# Mutating a minibinder against precorrin 3 methylase

The starting design, a helical minibinder of 79 residues, lies against a largely loop-built surface of precorrin 3 methylase from Bacillales. All structures and binding changes described here come from computational prediction rather than experiment.

Target sequence: MNAFQKNVPDQTFETLNRHGEFTRLAVSPGIINKHYTPAQFQKIAEIAGEKGAIKYSASYSILVSIPTCDATEAVQALQEAGLYVAPSGSIIAMKACDFCDGEKMEAALITEQLYHAIEGMKVPARVRVNINGCASACYNAVYDDIGLVYQQESFDVYLGAVPMGAKAQAGTLFAKRVDVTQIENFLLHLINLYKEHARPNEPFYKFYRRTKSAEYWELVKNSINSRNIT

Starting binder: GSELEARLEQMRHMNKSEIRKFAKELLREVKRDSDGDDPKKTKEIIESIENLLEALEDPEDFDRDNVDAFIEYVAKLLN

In silico complex, binder last:
């Protein structure tokens, strides 16, 4: 056994779930809040217990592997502790920065509104919508499927990021200064286009790249530029 | 054909690791035969396999529906 194999823990999701007996829960203190209380951390450890496993994820969450028969009770206990258990599978998954530990509240309320509107919506493949509260975009909004960067009561929208693999790259600016009063409907329109026109399992960046010349993308752009001004 | 469709149906009973292995092997087989009968259909099958493999690499994707959607779509392309 080489040194790397000696350092790999015996309890991983793959080793535990050989016969489909285990479920993996994605746990966080919330979409925005990144701080766990010590009690919450203790609850996560208790739920994983001697039988499970714990792993960090790139989606700002902790993956907790537990026996499937315990999953319903575990989800309830996590939620009672004030933790969020994210939906899995081919859904809209919301991500956000911490808004500098809440110092940038101007975008935080809108982010919560968007989360309640779109998180968990069924789509052809998992889509990550990442909202960052300023131009620094330090939580990598421009490297997720739909990147939103807040400034001055508006969002710059980035599409076409390739989130992983040898061709990984940031998205490009699709729309600039989408007003906060329009951003929810704008996102719903994007999501509906994806649901209507994507191939099965087609990731959002491949869908965008394949369809970039379709006229419905111009209709989306024109809808945000056609506000009635009185 | 019905032979490939029967192989695809076997995926419904595979775990994630077995599906990954099977899909990688299928991708190699389809690419090896890519100069065959219908290049557009072949390209769509290749892309479907690549999309399935990409979904399988997502650590937060626990959804068996990805496999079912793949099987259904490729079966339609073969008919």
């Amino acid at each position: 056994m080489n040194a790397f194999q000696k350092n790999v823990p015996d309890q991983t999701f793959e080793t535990l779930n050989r016969h489909g007996e285990f479920t993996r829960l994605a746990v966080s203190p919330g979409i925005i809040n990144k701080h766990y209380t010590p009690a919450q951390f203790q609850k996560i450890a208790e739920i994983a217990g001697e039988k499970g496993a714990i792993k960090y994820s790139a989606s700002y969450s902790i993956l907790v592997s537990i026996p499937t028969c315990d999953a319903t009770e575990a989800v309830q206990a996590l939620q009672e502790a004030g933790l969020y258990v994210a939906p899995s599978g081919s859904i809209i998954a919301m991500k956000a920065c911490d808004f500098c530990d809440g110092e940038k509240m101007e975008a935080a309320l809108i982010t919560e509104q968007l989360y309640h509107a779109i998180e968990g919506m069924k789509v052809p493949a998992r889509v990550r919508v990442n909202i960052n509260g300023c131009a620094s975009a330090c939580y990598n909004a421009v490297y997720d499927d739909i990147g939103l960067v807040y400034q001055q009561e508006s969002f710059d929208v980035y599409l076409g990021a390739v989130p992983m693999g040898a061709k990984a790259q940031a998205g490009t600016l699709f729309a600039k200064r989408v007003d906060v009063t329009q951003i929810e409907n704008f996102l719903l329109h994007l999501i509906n286009l994806y649901k209507e026109h994507a191939r099965p399992n087609e990731p959002f960046y491949k869908f965008y790249r394949r369809t970039k010349s379709a006229e419905y993308w111009e209709l989306v752009k024109n809808s945000i530029n056609s506000r009635n001004i009185t | 054909g019905s032979e490939l469709e029967a192989r695809l149906e076997q995926m419904r009973h595979m775990n994630k690791s077995e599906i990954r292995k099977f899909a990688k092997e299928l991708l190699r087989e389809v690419k090896r035969d890519s100069d065959g009968d219908d290049p557009k259909k072949t390209k769509e099958i290749i892309e479907s396999i690549e999309n399935l493999l990409e979904a399988l690499e997502d650590p937060e994707d626990f959804d068996r529906d990805n496999v079912d959607a793949f099987i259904e779509y490729v079966a339609k392309l073969l008919n």

On binder helix 3, E44 and E47 form salt bridges with target R199, while N51 and E54 engage target K206. The following loop sets D58 and E60 against target R128, and helix 4 brings N66 and Y73 to target N201 and P200, respectively. Each variant is built on the reference, the best design so far. Residues belong to the binder unless labelled as the target's.

1. The first variant carries E60F and Y73N. E60 forms salt bridges with target R126 and R128 and hydrogen bonds with target S59 and G89; Y73 rests on target P200. Once these mutations are introduced, the predicted interaction weakens sharply. F60 lies against target S57 and A58 instead, and N73 still meets the proline. A phenyl ring cannot pair with arginines as a carboxylate does, a likely cost, though the lost tyrosine may also matter.

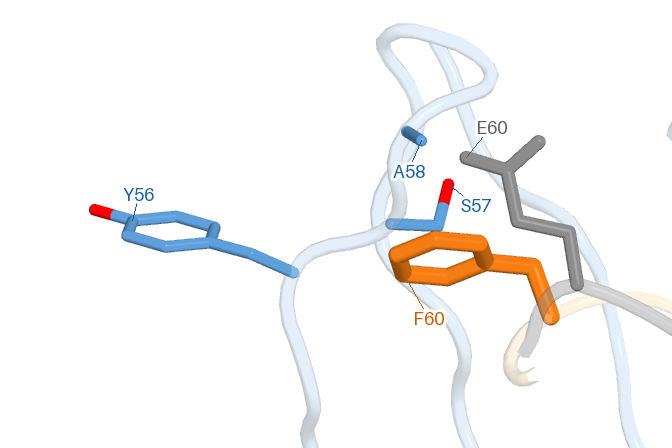
E60F near target Y56, S57 and A58, with the old binder overlaid on the new pose, the old side chain gray, the new one orange and target residues blue. Throughout, dashed lines are the polar contacts of just the one model drawn; the description keeps to bonds found in a majority of the models.

2. N51R and Y73M replace a helix 3 asparagine, which hydrogen-bonds to target K206, and the tyrosine on target P200. This form of the binder is predicted to grip less tightly. R51 bonds to the target P200 backbone but brings positive charge near target R199, while M73 only grazes the proline. E60 also loses its links to target G89 and R128. Repulsion and poorer packing are both plausible causes.

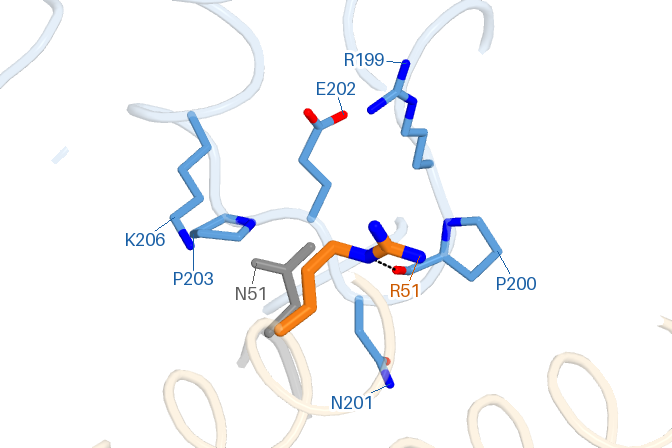
N51R among target R199, P200, N201, E202, P203 and K206.

3. E44Y alters a salt-bridge partner of target R199, and P59A a loop residue whose backbone bonds to target R24. Applied to the reference, the pair is roughly neutral for predicted binding. Y44 packs against the arginine, and A59 keeps only a faint contact with target R24. Packing may substitute for charge here, especially with E47 still available. The reference stands.

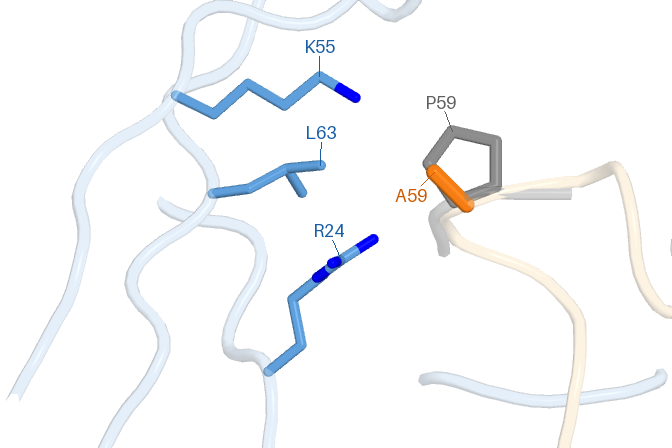
P59A beside target R24, K55 and L63.

4. E50K reverses a helix 3 charge at the fringe of target K206, and Y73R replaces the ring on target P200. Predicted binding after these mutations is much reduced. K50 finds no lasting partner, R73 still lies on the proline, and E60 loses its backbone bond to target G89. Adding positive charge near a basic surface is probably unfavorable, although neither mutation can be blamed individually.

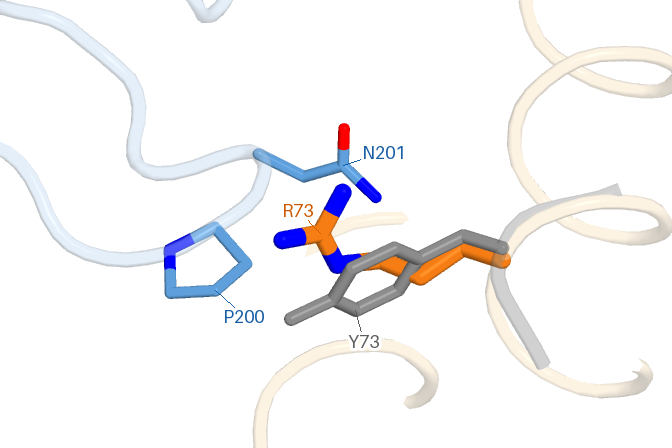
Y73R near target P200 and N201, with the old binder overlaid on the new pose.

5. L52Y enlarges a helix 3 residue that brushes target N201, while E60Q neutralizes the partner of target R126 and R128. With both in place, the modelled interaction weakens. Y52 packs on target N201, but N66 loses its hydrogen bonds there. Q60 retains the bond to target S59 and forms no salt bridges. As with F60, lost charge is a likely cause; the tyrosine may also disturb N66.

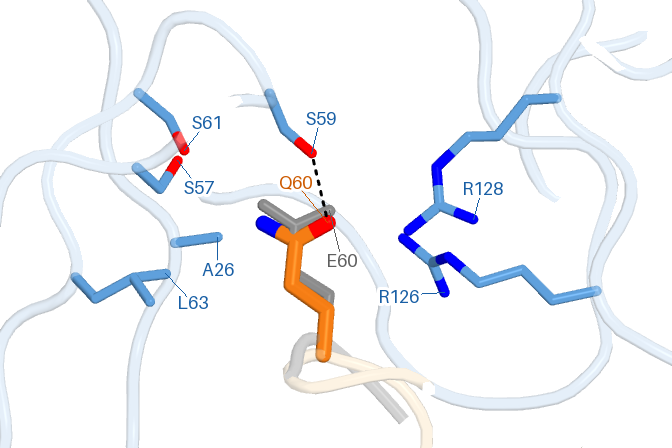
E60Q with target S57, S59, S61, L63, R126 and R128.

6. N51S shortens the hydrogen-bond partner of target K206, and F62W enlarges a loop residue that skims target G89. The variant is expected to hold the target less tightly. S51 touches target N201 but no longer bonds to the lysine, and W62 has no stable target contact. Serine is probably too short, and tryptophan offers no evident compensation.

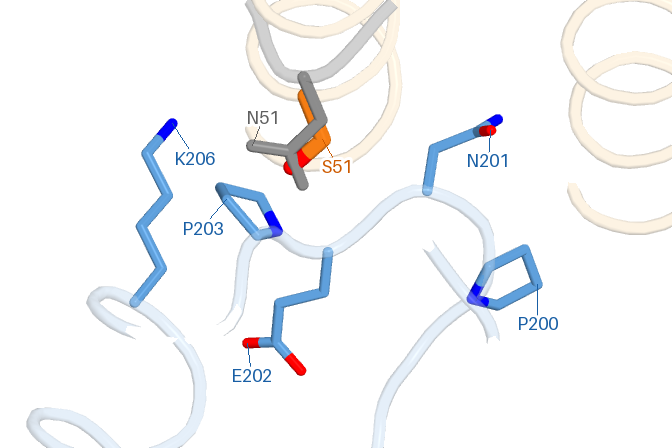
N51S near target P200, N201, E202, P203 and K206.

7. D63Q, in the loop, and D65H, on helix 4, replace aspartates that form salt bridges with target K122. The combination favors binding in the prediction and becomes the reference. Q63 keeps the packing on target G89 and adds a hydrogen bond to target S88, while H65 only brushes target S90. The longer, neutral amide may suit this small-residue loop, and the lysine salt bridges appear dispensable.

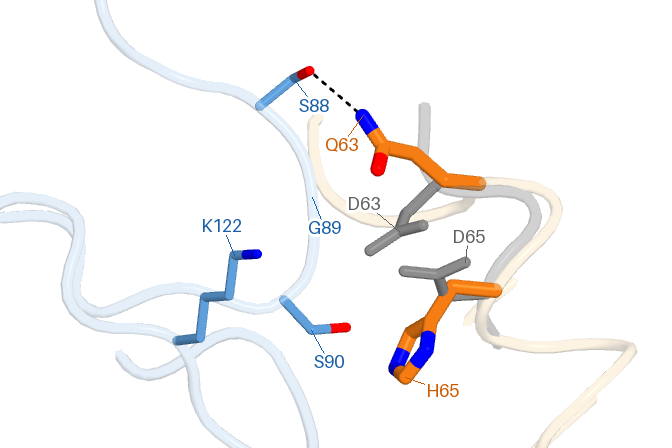
D63Q and D65H with target S88, G89, S90 and K122.

8. N15D changes a loop residue bonded to the backbone of target R18, and F70V shrinks a helix 4 residue at the edge of target N201. Computed binding is reduced. D15 and E18 both gain salt bridges to target R18, and V70 remains marginal, so the contacts do not explain the loss. Valine, a poor helix former, might unsettle helix 4.

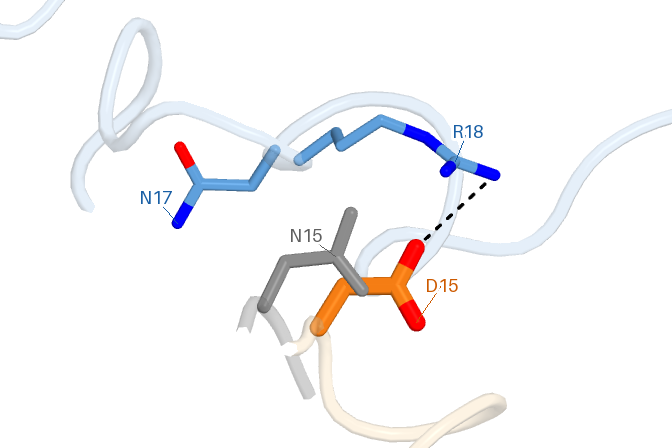
N15D beside target N17 and R18.

9. A69I and F70L alter helix 4 neighbors that lightly touch target P200 and N201, respectively. Once they are introduced, the predicted interaction weakens. I69 packs against both target residues and L70 stays peripheral, but E44 loses its salt bridge with target R199. The added bulk may shift the binder on this loop.

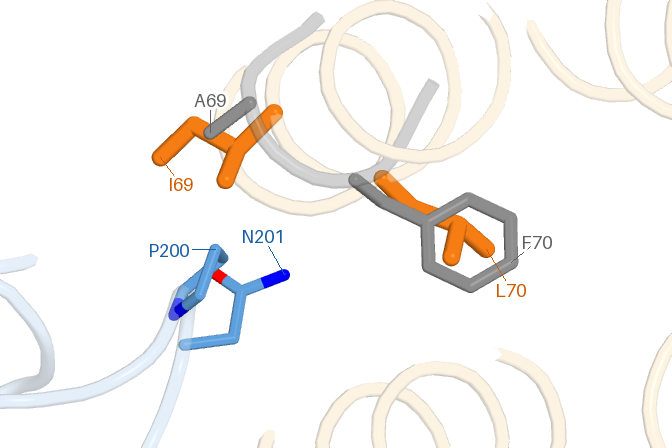
A69I and F70L facing target P200 and N201.

10. E54D shortens a helix 3 residue that engages target Y205 and K206. D61Q changes a loop residue that bonds to target S90 and lies against target R126. This form is predicted to grip more tightly and becomes the reference. D54 keeps the lysine salt bridge and trades the tyrosine for target P203. Q61 packs on target A125 and R126 and bonds to the latter's backbone. Glutamine's reach may help, though the mutations are not separated here.

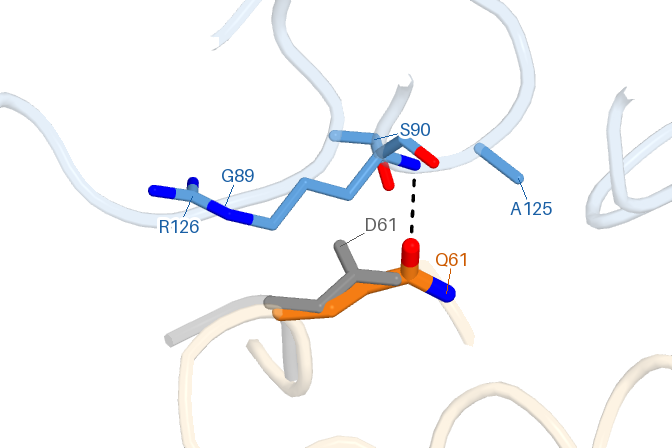
D61Q among target G89, S90, A125 and R126.

11. R64Q and H65S lie on helix 4, where R64 has no lasting target contact and H65 grazes target S90. Applied to the reference, they favor predicted binding and are carried forward. Neither new side chain holds the target, but Q61 gains packing on target S90. The benefit is presumably indirect, perhaps from less bulk or less positive charge near the loop.

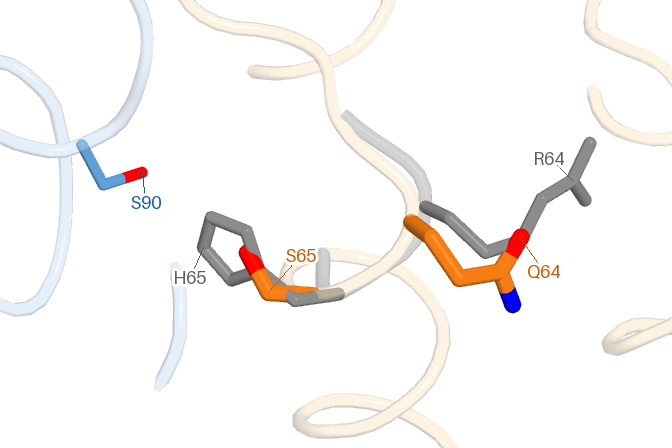
R64Q and H65S near target S90.

12. N15T and E25A change a loop residue and a helix 2 residue, neither in steady contact with the current target surface. Predicted binding is essentially unchanged, so the reference stays. The replacements also remain unengaged. Q63 gains packing on target E14 while E44 loses packing on target R199, with no evident net effect.

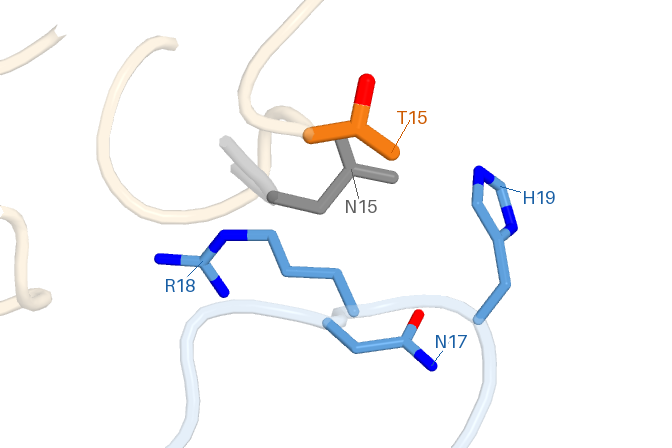
N15T near target N17, R18 and H19.

13. L56M on helix 3 and I71V on helix 4 exchange hydrophobic residues that have no stable target partners. With these mutations, the modelled interaction persists much as before. Neither gains a partner, and D54 and Q61 shed some packing. Such conservative substitutions probably preserve the fold, but they are not retained.

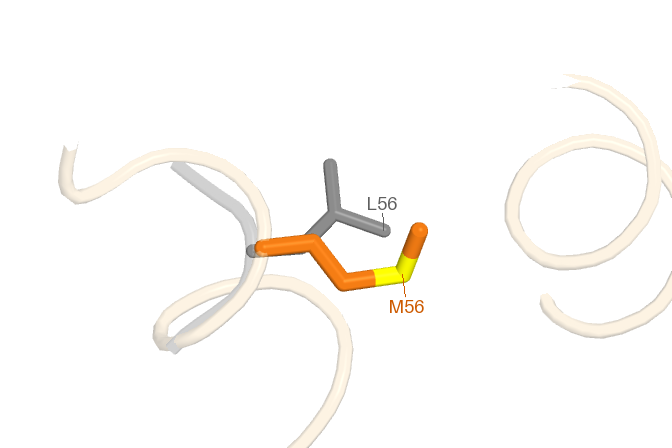
L56M, with no target residue close enough to be drawn.

14. N15T returns with K43Q on helix 3; neither original residue holds the target. The variant is predicted to grip about as tightly as the reference, which is kept. Both positions stay free, and Q61 loses its packing on target S90. That contact alone therefore seems insufficient to explain variant 11.

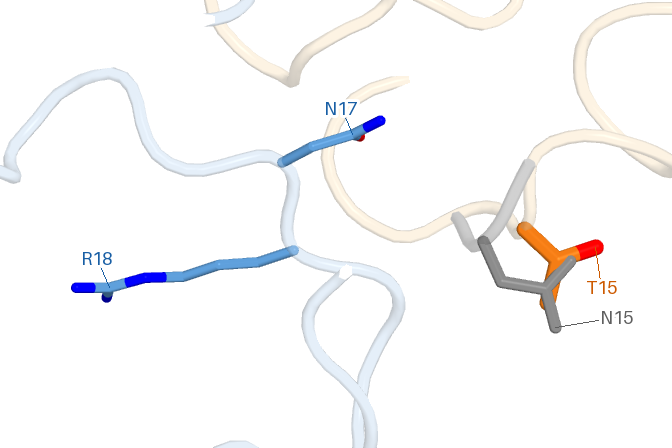
N15T beside target N17 and R18.

15. L4M on helix 1 accompanies K43Q, again at positions without persistent target contacts. The pair is computed to be about binding-neutral and is not kept. No contacts change, suggesting that removing a positive charge does little outside the interface.

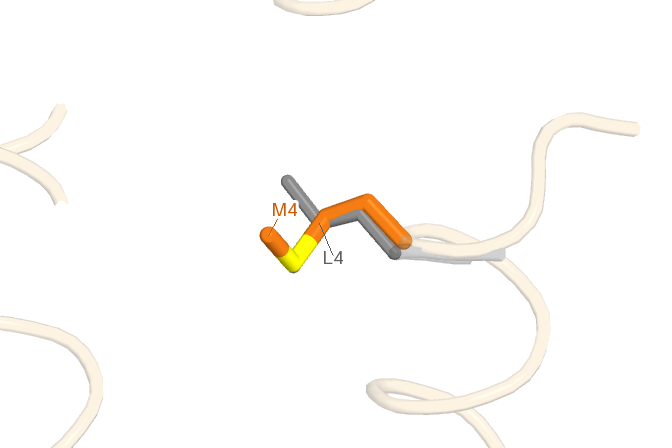
L4M, with no target residue near enough to appear.

16. N51D charges the residue that bonds to target K206 and packs along target N201 to P203; F70L changes the light contact with target N201. Predicted binding is about the same, leaving the reference in place. D51 forms salt bridges with target R199 and K206, but E44 loses its hold on that arginine, so gain and loss may cancel. L70 remains marginal, and its tolerance here points tentatively to A69I as the liability in variant 9.

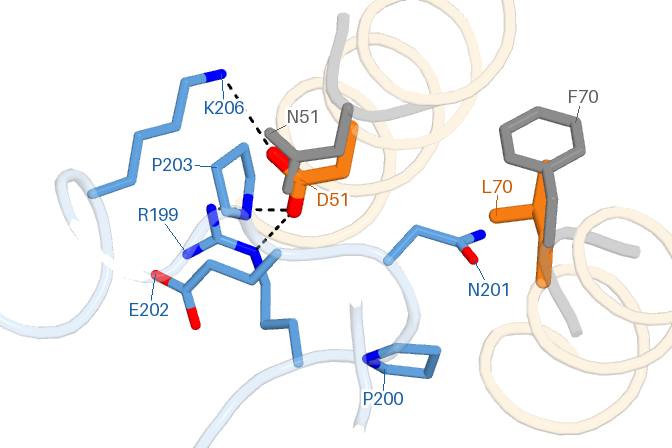
N51D and F70L with target R199, P200, N201, E202, P203 and K206.

17. D58L removes the loop carboxylate paired with target R128, and N66T replaces the helix 4 amide bonded to target S90 and N201. Once both are introduced, the predicted interaction weakens greatly. L58 rests on target M164, T66 keeps only the backbone bond to target N201, and Q61 loses its bond to target S90. Either lost polar anchor could be responsible.

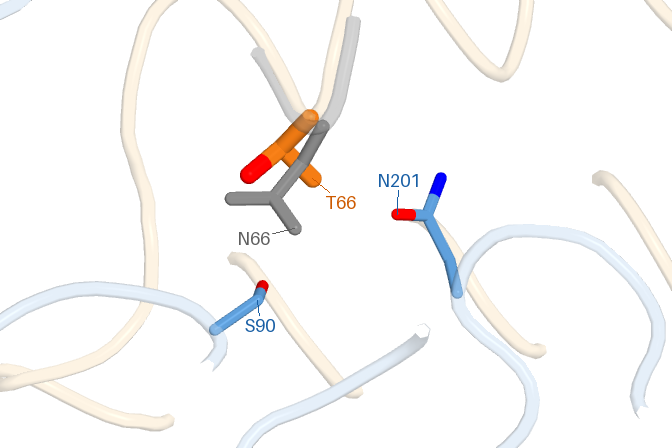
N66T near target S90 and N201.

18. L56M, which has no steady target contact, joins Q61D, reverting the glutamine that packs on target G89, S90, A125 and R126. This form is predicted to grip far less tightly. M56 remains unengaged. D61 still hydrogen-bonds to target S90 and R126 but packs only on the arginine, and D54 leaves target P203. Since L56M was tolerated in variant 13, losing glutamine's broader fit is the likely cause.

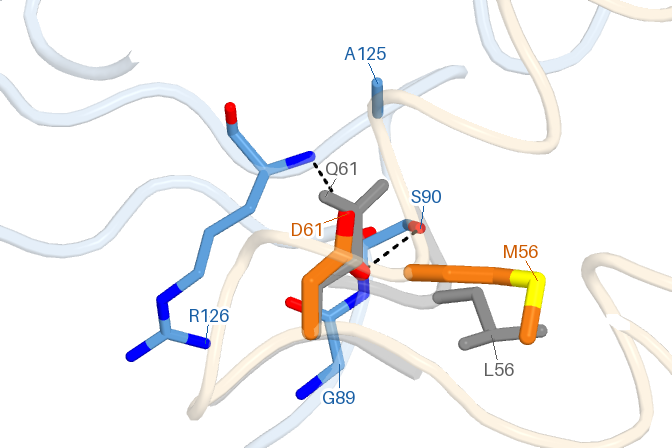
Q61D and L56M, shown with target G89, S90, A125 and R126.

The best design is variant 11, which differs from the start by E54D, D61Q, D63Q, R64Q and D65S. Its interface is modelled with confidence, and its predicted binding is far better than the starting design's.

Final binder: GSELEARLEQMRHMNKSEIRKFAKELLREVKRDSDGDDPKKTKEIIESIENLLDALEDPEQFQQSNVDAFIEYVAKLLN

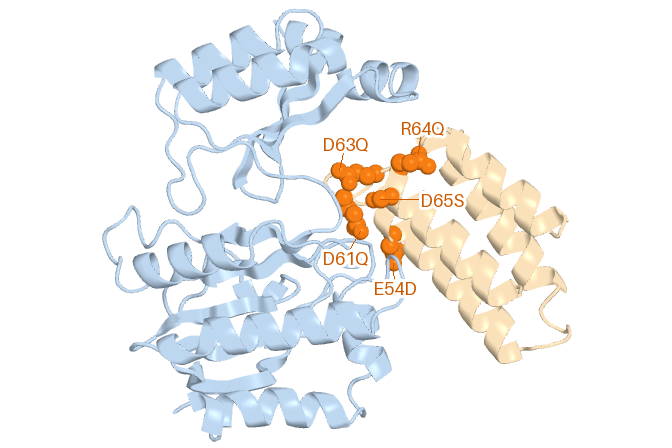
The final complex, with the target pale blue, the binder pale orange and side chains that differ from the start as orange spheres.

The predictions favor acidic side chains facing the target's basic residues: D58 and E60 at target R128, D54 at target K206, and E47 at target R199, where position 44 tolerates glutamate or tyrosine. Position 51 accepts asparagine or aspartate, both able to reach target K206. Along target S88 to S90, neutral amides are preferred, with Q63, N66 and especially Q61, which also reaches target A125 and R126. Small or neutral polar residues suit positions 64 and 65.

Every variant replacing Y73 on target P200 fares worse, though always with another mutation, so keeping the ring is prudent. The predictions also argue against positive charge at positions 50 and 51, uncharged residues at 58 and 60, and extra bulk at 69, with the same caution about paired mutations. Changes outside the interface mostly offer little.